# Shaping a minibinder against a 3-keto-disaccharide hydrolase domain

The target is a 3-keto-disaccharide hydrolase domain-containing protein from Bacteroidota.

Target sequence: MLIAVLFADLAYSQPTSKDGSISLFDGKTLNGWRKAERDTAPDHAWIVQNGELSFDPAIGHGGDIVTTKTFKNFDLSVDFKVSEAGNSGIKYRLLPNTSLGCEFQLIDDSKHPDAKLGINGNRKTAALYDVFPPDPNKPYKPAGEWNTARIVVKGDNVEHWLNGVKVLQYTRGSEPFKQAIAQSKFKSTKGFAEAASSPILLQAHGDKITFRNIKIKEL

Starting binder sequence: MKTKEELVKEFEELMKKEGINVFLPAPDDMEPREFVEEMSEEDLQEMLDILREYVEYLKKQGVIPPGGKYNISLSDFPDEDELKLRKIFN

Structure prediction before any mutation:
Amino acid sequence: MLIAVLFADLAYSQPTSKDGSISLFDGKTLNGWRKAERDTAPDHAWIVQNGELSFDPAIGHGGDIVTTKTFKNFDLSVDFKVSEAGNSGIKYRLLPNTSLGCEFQLIDDSKHPDAKLGINGNRKTAALYDVFPPDPNKPYKPAGEWNTARIVVKGDNVEHWLNGVKVLQYTRGSEPFKQAIAQSKFKSTKGFAEAASSPILLQAHGDKITFRNIKIKEL
Amino acid sequence: MKTKEELVKEFEELMKKEGINVFLPAPDDMEPREFVEEMSEEDLQEMLDILREYVEYLKKQGVIPPGGKYNISLSDFPDEDELKLRKIFN
Repeated sequence: MLIAVLFADLAYSQPTSKDGSISLFDGKTLNGWRKAERDTAPDHAWIVQNGELSFDPAIGHGGDIVTTKTFKNFDLSVDFKVSEAGNSGIKYRLLPNTSLGCEFQLIDDSKHPDAKLGINGNRKTAALYDVFPPDPNKPYKPAGEWNTARIVVKGDNVEHWLNGVKVLQYTRGSEPFKQAIAQSKFKSTKGFAEAASSPILLQAHGDKITFRNIKIKEL
Repeated sequence: MKTKEELVKEFEELMKKEGINVFLPAPDDMEPREFVEEMSEEDLQEMLDILREYVEYLKKQGVIPPGGKYNISLSDFPDEDELKLRKIFN
């Protein structure tokens, strides 16, 4: 009994593939995920079906979910499908014990009003949300279609990729980074992006979002 | 000083008047109104103040759609307000 409880408290992970990556989503369960900011199971609005992970706000209220394991340097790949006028996000480098952090934005650029806000498109898909815009020529497929997000974190160097194309690179702590933060919603957030290690977060924004093929390689 | 009932009514009227929906991360077994009703009067007043300020910002930006189809989540707020709201909801 006690031994079984101790094993249940360990971070769950899939076997490592040949290239050193692991799957964060087994296609069948939410093992390895928890409700953000709480040590409880994800809410019922997070649905696993046919190898896909969806947040469906028609089912329940649910909040963000995070991996139970934390990651320092990594190469993360996530397929996503945004609903019409939908909004979500993939977060990393979270402030300790919060859901606030760096965000690879997932949004219907054409129909969601938040995509029009910010500076130079820094609230559009693949942006570092409210900080840095992606390349405006990004190969983004419309809402309702699958896209692949990739986030590469190596020390202070961070890259956002969309559908195999690098669309953003930034250096944490650089002068451009500091200046962009000072103009963002994060300007008063002590410790923003400074965590060396944190969970990966999938955002529940009140819109339907579907994920699949969530894979990470520790670097 | 306003009662909790008055504050809950103000919250609901704000959302209806402005055509917005604030996505509250309530537990699965709790309706959003129950979640709001369990907040202290002080926390509910603070949430209302934050929401009113943010709604005025959205109006200045011309982005509030009619009909309550604009979903707002905690991550949409300025960072200090987001942190305050997350403490209230934890």

All structures and binding outcomes here are computed predictions, not experimental measurements.

## Round 1

How does changing binder Val63 to Phe and Ser73 to Asn affect binding?

Result: Predicted binding weakens, and the starting design remains the baseline. Val63, in a loop, rests against target Pro113 and Leu117, whereas Phe63 trades Leu117 for His112. Asn73 adds a hydrogen bond to the backbone of target Ala204, but binder Phe23 loses target Phe55 and Ala204. The larger side chains may disturb the fit.

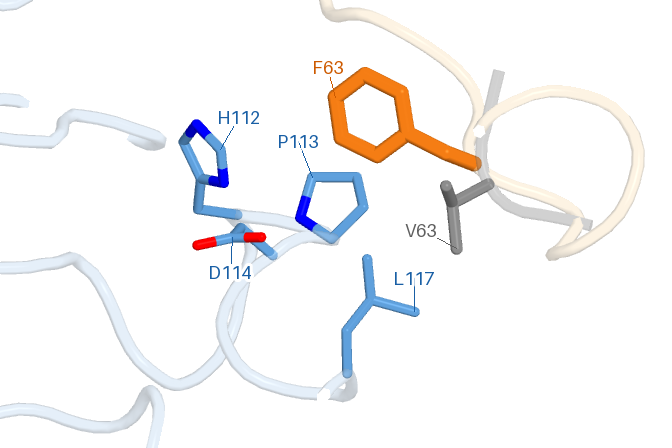
Binder Val63 (gray) to Phe (orange), with target His112, Pro113 and Leu117 in blue. Here and below, any dashes link polar atoms that lie close in one sampled model; the discussion ignores those that don't recur across predictions.

## Round 2

Is the variant with Gln61 to Ala and Phe77 to Asp a stronger binder?

Result: No, it is predicted to be far weaker, and is dropped. In the baseline, Gln61 touches target Leu117, and the Phe77 backbone hydrogen-bonds to target Lys185. The variant cannot be placed reliably, so its contacts are unknown.

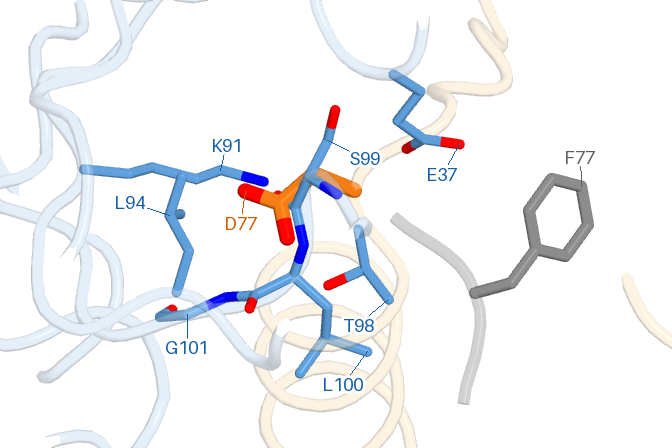
Binder Phe77 to Asp, overlaid on the baseline pose near target Glu37, Lys91 and Leu100.

## Round 3

Should a binder with Gln61 to Phe and Arg86 to Leu take priority?

Result: No, predicted binding falls, and the baseline stays. Leucine cannot make the salt bridge that Arg86, in helix 4, forms with target Glu37. The change beside target Leu117 could also matter, and the variant's uncertain placement leaves the cause open.

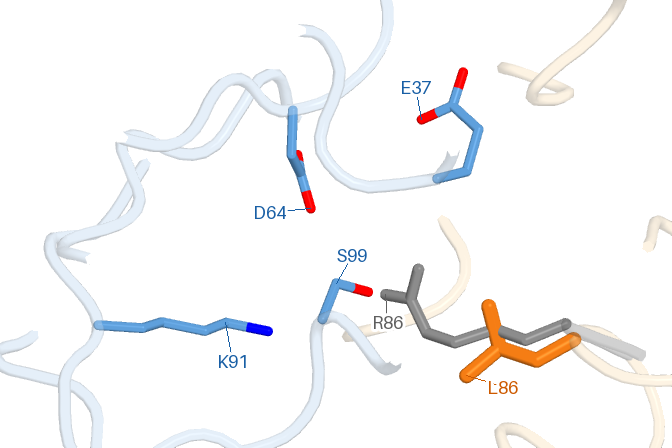
Binder Arg86 to Leu, with target Glu37, Lys91 and Ser99.

## Round 4

What does changing binder Asp76 to Leu and Glu82 to Gln do to binding?

Result: Predicted binding becomes much weaker, and neither is kept. Asp76 hydrogen-bonds to target His205, and Glu82 forms a salt bridge with target Lys185. Removing the carboxylates plausibly costs these interactions, though no dependable model of the variant shows this.

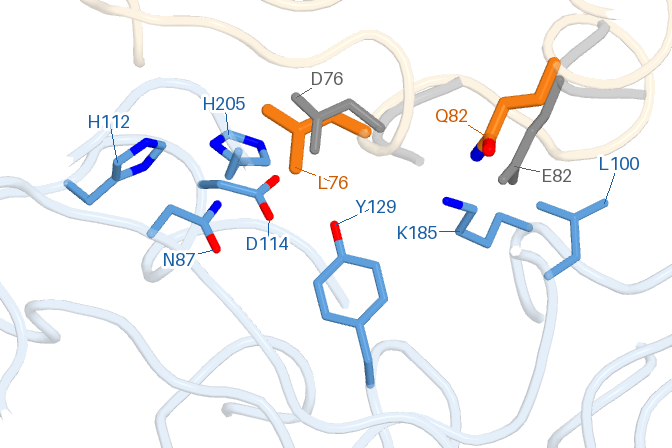
Binder Asp76 to Leu and Glu82 to Gln, with target Asp114, Lys185 and His205.

## Round 5

Do Phe23 to Tyr and Phe35 to His make a stronger binder?

Result: Yes, predicted binding is stronger, and both enter the baseline. Tyr23 keeps the loop's aromatic packing against target Phe55, His61, Gly62 and Ala204 through Gly206, and adds hydrogen bonds to the backbone of His61 and Gly62. Binder position 35 has no lasting target contact before or after, so the new hydroxyl is the likelier contributor, though it is not tested alone.

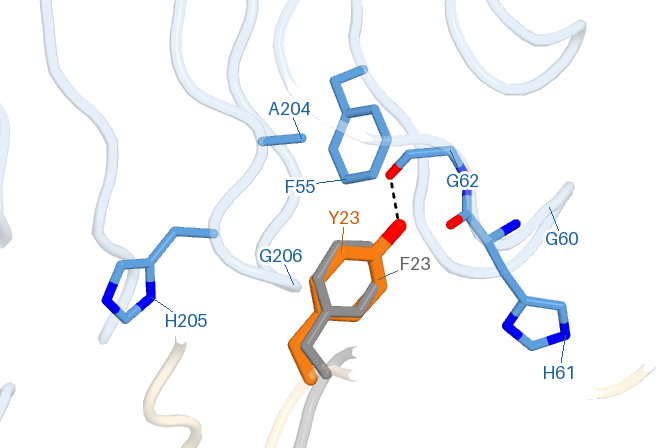
Binder Phe23 to Tyr, with target Phe55, His61, Gly62 and His205.

## Round 6

Is a binder with Tyr23 to Ser and Ser75 to Gln worth prioritizing?

Result: No, predicted binding falls sharply, and the baseline holds. Ser23 only grazes target His205 and Gly206, giving up tyrosine's packing and hydrogen bonds. Gln75 keeps serine's partners and adds a hydrogen bond to target Lys91, which makes the missing ring the more probable cause.

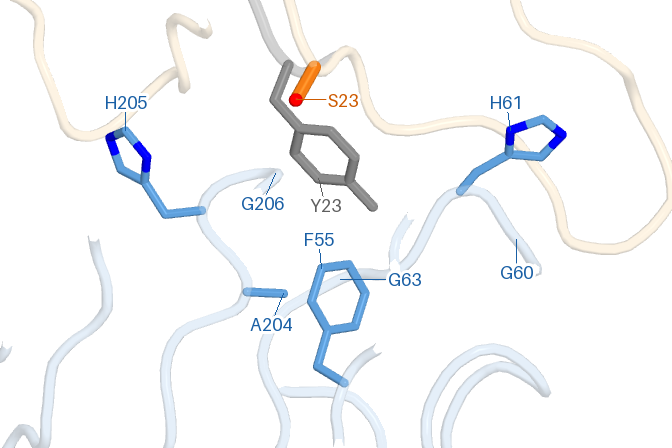
Binder Tyr23 to Ser, with target Phe55, His61, His205 and Gly206.

## Round 7

What follows from changing binder Ala26 to Gln and Glu80 to Ser?

Result: Modelled binding weakens, so both are discarded. Gln26 lies against target His61 but lacks the backbone-to-backbone hydrogen bond that Ala26 makes there. Ser80 gives up a faint contact with target Ser188. Either loss could contribute.

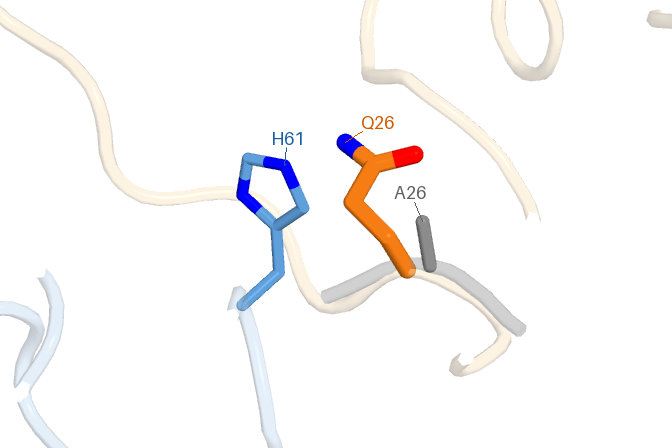
Binder Ala26 to Gln, with target His61.

## Round 8

Is the Asp79 to Met variant a stronger binder?

Result: Yes, it is predicted to be stronger and becomes the baseline. Asp79, in helix 4, hydrogen-bonds to target Lys185, Ser188 and Thr189. Methionine gives up those bonds and nestles against target Leu100, Lys185 and Phe186. This substitution alone earns the gain, probably because a flexible nonpolar side chain suits that patch better than a carboxylate, which is costly to take out of water.

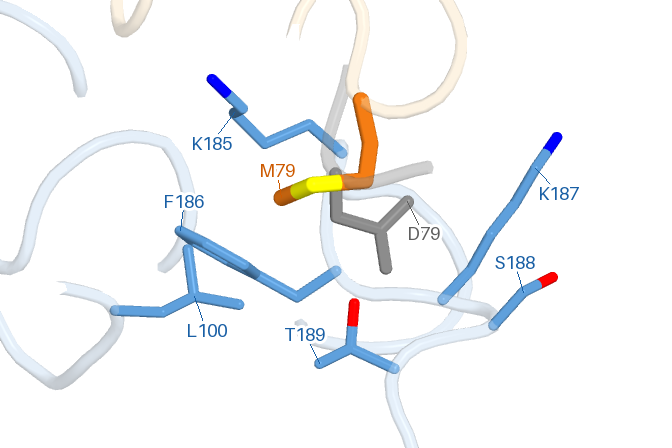
Binder Asp79 to Met, with target Leu100, Lys185, Phe186 and Thr189.

## Round 9

Should Asn71 to Asp be a priority when choosing binders to make?

Result: No, expected binding falls, and Asn71 stays. From strand 2, it hydrogen-bonds to target His112, Gly206 and Asp207. Aspartate has nearly the same shape but loses those bonds. It also replaces a hydrogen-bond donor with a negative charge that probably repels target Asp207.

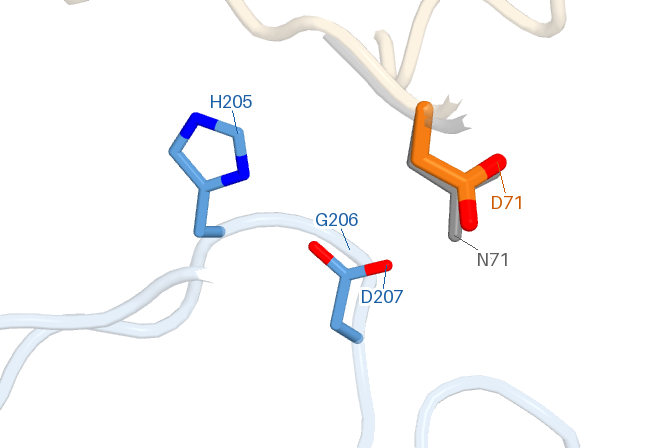
Binder Asn71 to Asp, with target His205, Gly206 and Asp207.

## Round 10

How does binding respond to changing binder Met39 to Leu and Val63 to Ala?

Result: Predicted binding strengthens, and both are carried forward. Val63 touches target Pro113, Lys116 and Leu117. Here alanine keeps only Pro113, while binder Leu58 now reaches Leu117. A smaller residue may let helix 3 settle closer, consistent with round 1. Binder position 39 makes no persistent target contact, but an indirect contribution remains possible.

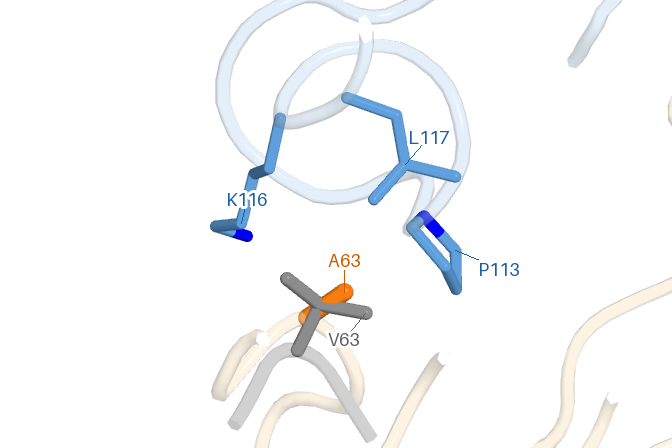
Binder Val63 to Ala, with target Pro113, Lys116 and Leu117.

## Round 11

Does the binder grip more strongly with Tyr57 to Lys and Leu58 to Phe?

Result: No, computed binding is far weaker, and the baseline stands. Both original residues lean from helix 3 onto target Leu117. Phe58 keeps that contact and adds target Pro113, while Lys57 loses it and brings positive charge near target Arg123. Repulsion and lost packing are plausible causes, as is crowding by Phe58.

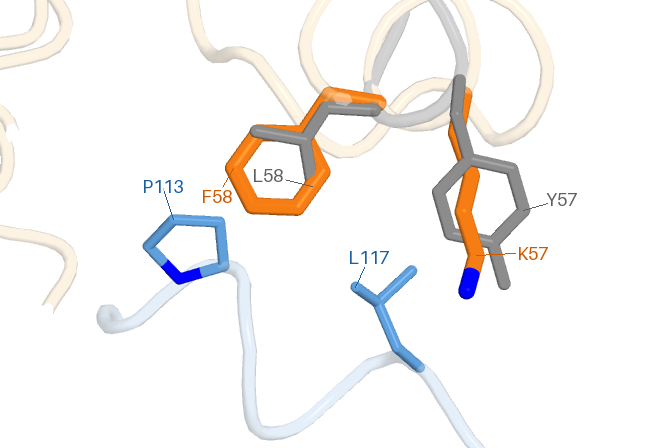
Binder Tyr57 to Lys and Leu58 to Phe, with target Pro113 and Leu117.

## Round 12

Does a binder with Ala26 to Phe and Met30 to Lys deserve priority?

Result: Yes, predicted binding rises, making this the baseline. Both old residues just brush target His61. Phe26 also makes only light contact, but the backbones of binder Lys30 and Asp28 now hydrogen-bond to His61, while binder Glu31 and Pro32 let go of it. Target Asp43 gains contact with binder Pro27 and no longer has Asp28's negative charge nearby. The benefit may therefore come from a rearranged loop.

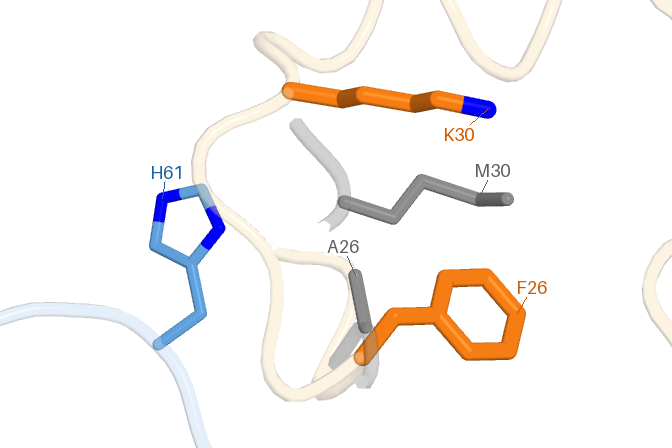
Binder Ala26 to Phe and Met30 to Lys, with target His61.

## Round 13

What consequence does changing binder Phe11 to Leu and Glu18 to Asn have?

Result: Predicted binding is essentially unchanged, and the baseline is retained. Neither helix 1 position engages the target consistently, before or after. Binder Asp28 loses its backbone hydrogen bond to target His61 without evident cost.

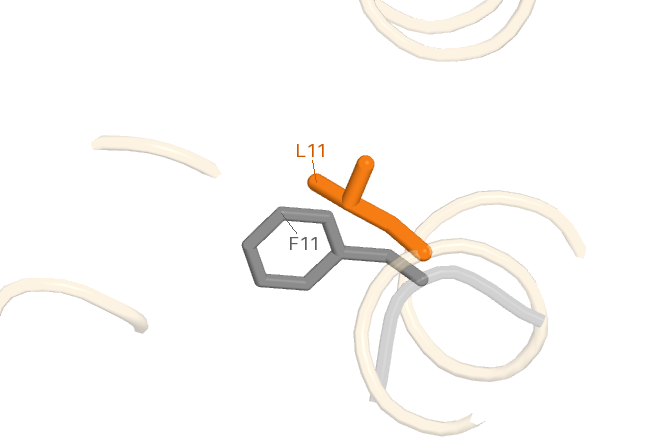
Binder Phe11 to Leu, with no target residue close enough to draw.

## Round 14

Is the binder stronger with Tyr54 to Asp and Met79 to Gly?

Result: No, it is modelled as much weaker and is set aside. Gly79 makes a backbone hydrogen bond with target Lys185 but has no side chain to cover Leu100 and Phe186. Asp54 loses tyrosine's light contact with target Asp114 and Leu117, and binder Tyr57 also leaves Leu117. Lost packing at either patch could be responsible.

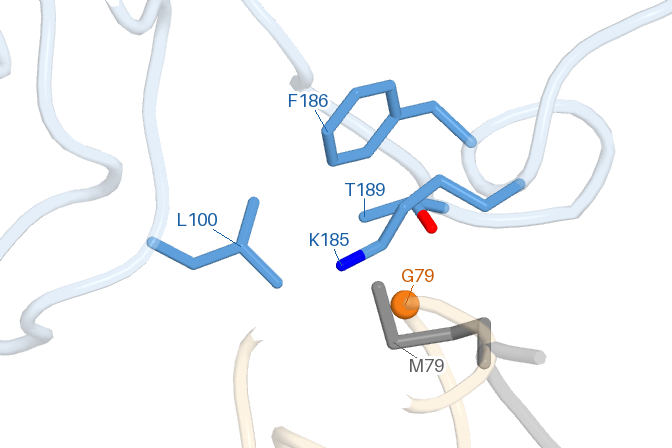
Binder Met79 to Gly, with target Leu100, Lys185 and Phe186.

## Round 15

Should a binder carrying Tyr23 to His and Tyr70 to His be prioritized?

Result: No, predicted binding drops steeply, so both tyrosines stay. His23 hydrogen-bonds to the backbone of target His61 but loses Phe55 and Gly62. In strand 2, His70 keeps target Pro113 but loses Ala85. The smaller, more polar rings seem to fill these sites less well.

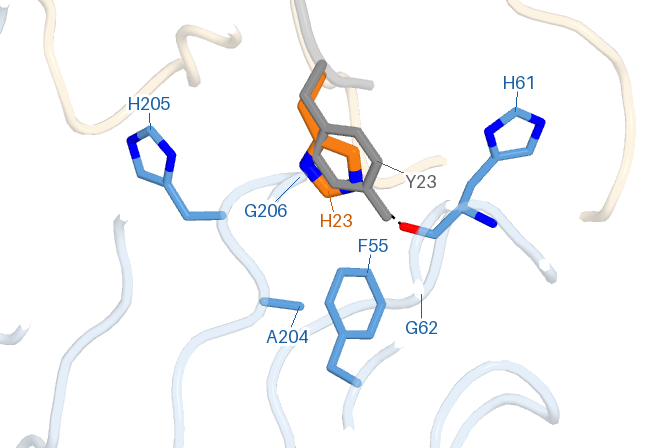
Binder Tyr23 to His, with target Phe55, His61, Gly62 and His205.

## Round 16

What happens to binding on changing binder Pro65 to Ala and Ser75 to Ile?

Result: It is predicted to weaken, and neither substitution is adopted. Ala65 loses proline's contact with target Lys111 and may loosen its loop. Ile75 keeps the backbone bond to target Lys185 but exchanges serine's hydrogen bond to target Gln203 for packing against Gln203 and His205, perhaps a poor trade at a polar site.

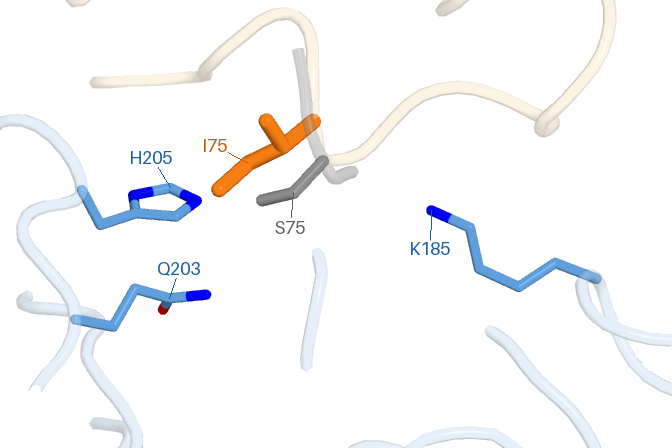
Binder Ser75 to Ile, with target Lys185, Gln203 and His205.

## The final design

The best design comes from round 12, with a confidently modelled interface and far stronger predicted binding than the start. It carries Phe23 to Tyr, Ala26 to Phe, Met30 to Lys, Phe35 to His, Met39 to Leu, Val63 to Ala and Asp79 to Met.

Final binder sequence: MKTKEELVKEFEELMKKEGINVYLPFPDDKEPREHVEELSEEDLQEMLDILREYVEYLKKQGAIPPGGKYNISLSDFPMEDELKLRKIFN

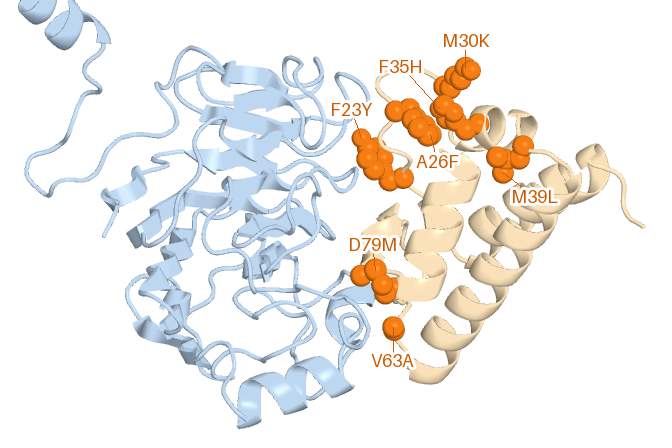
The final complex, with the target pale blue, the binder pale orange and substituted side chains as orange spheres.

## What this target wants

The predictions favor packing at three patches. Binder Tyr23 sets its ring against target Phe55, His61 and His205 while hydrogen-bonding to the target backbone. Binder Met79 offers a long nonpolar side chain to target Leu100 and Phe186. Binder Tyr57, Leu58, Gln61, a small Ala63 and aromatic Tyr70 cover the surface around target Pro113 and Leu117.

Around these patches, the predictions favor matched polar groups: a neutral amide at binder position 71 for target Asp207, a small hydroxyl at 75 for target Gln203, and carboxylates at 76 and 82 for target His205 and Lys185. The binder's loop backbones also hydrogen-bond to target His61 and Lys185.

They disfavor smaller side chains at binder position 23, aspartate or glycine at 79, bulk at 63, and new like charges beside target Asp207 or Arg123. Only the preferences for Met over Asp at 79 and Asn over Asp at 71 rest on single substitutions; the others are inferred from paired changes.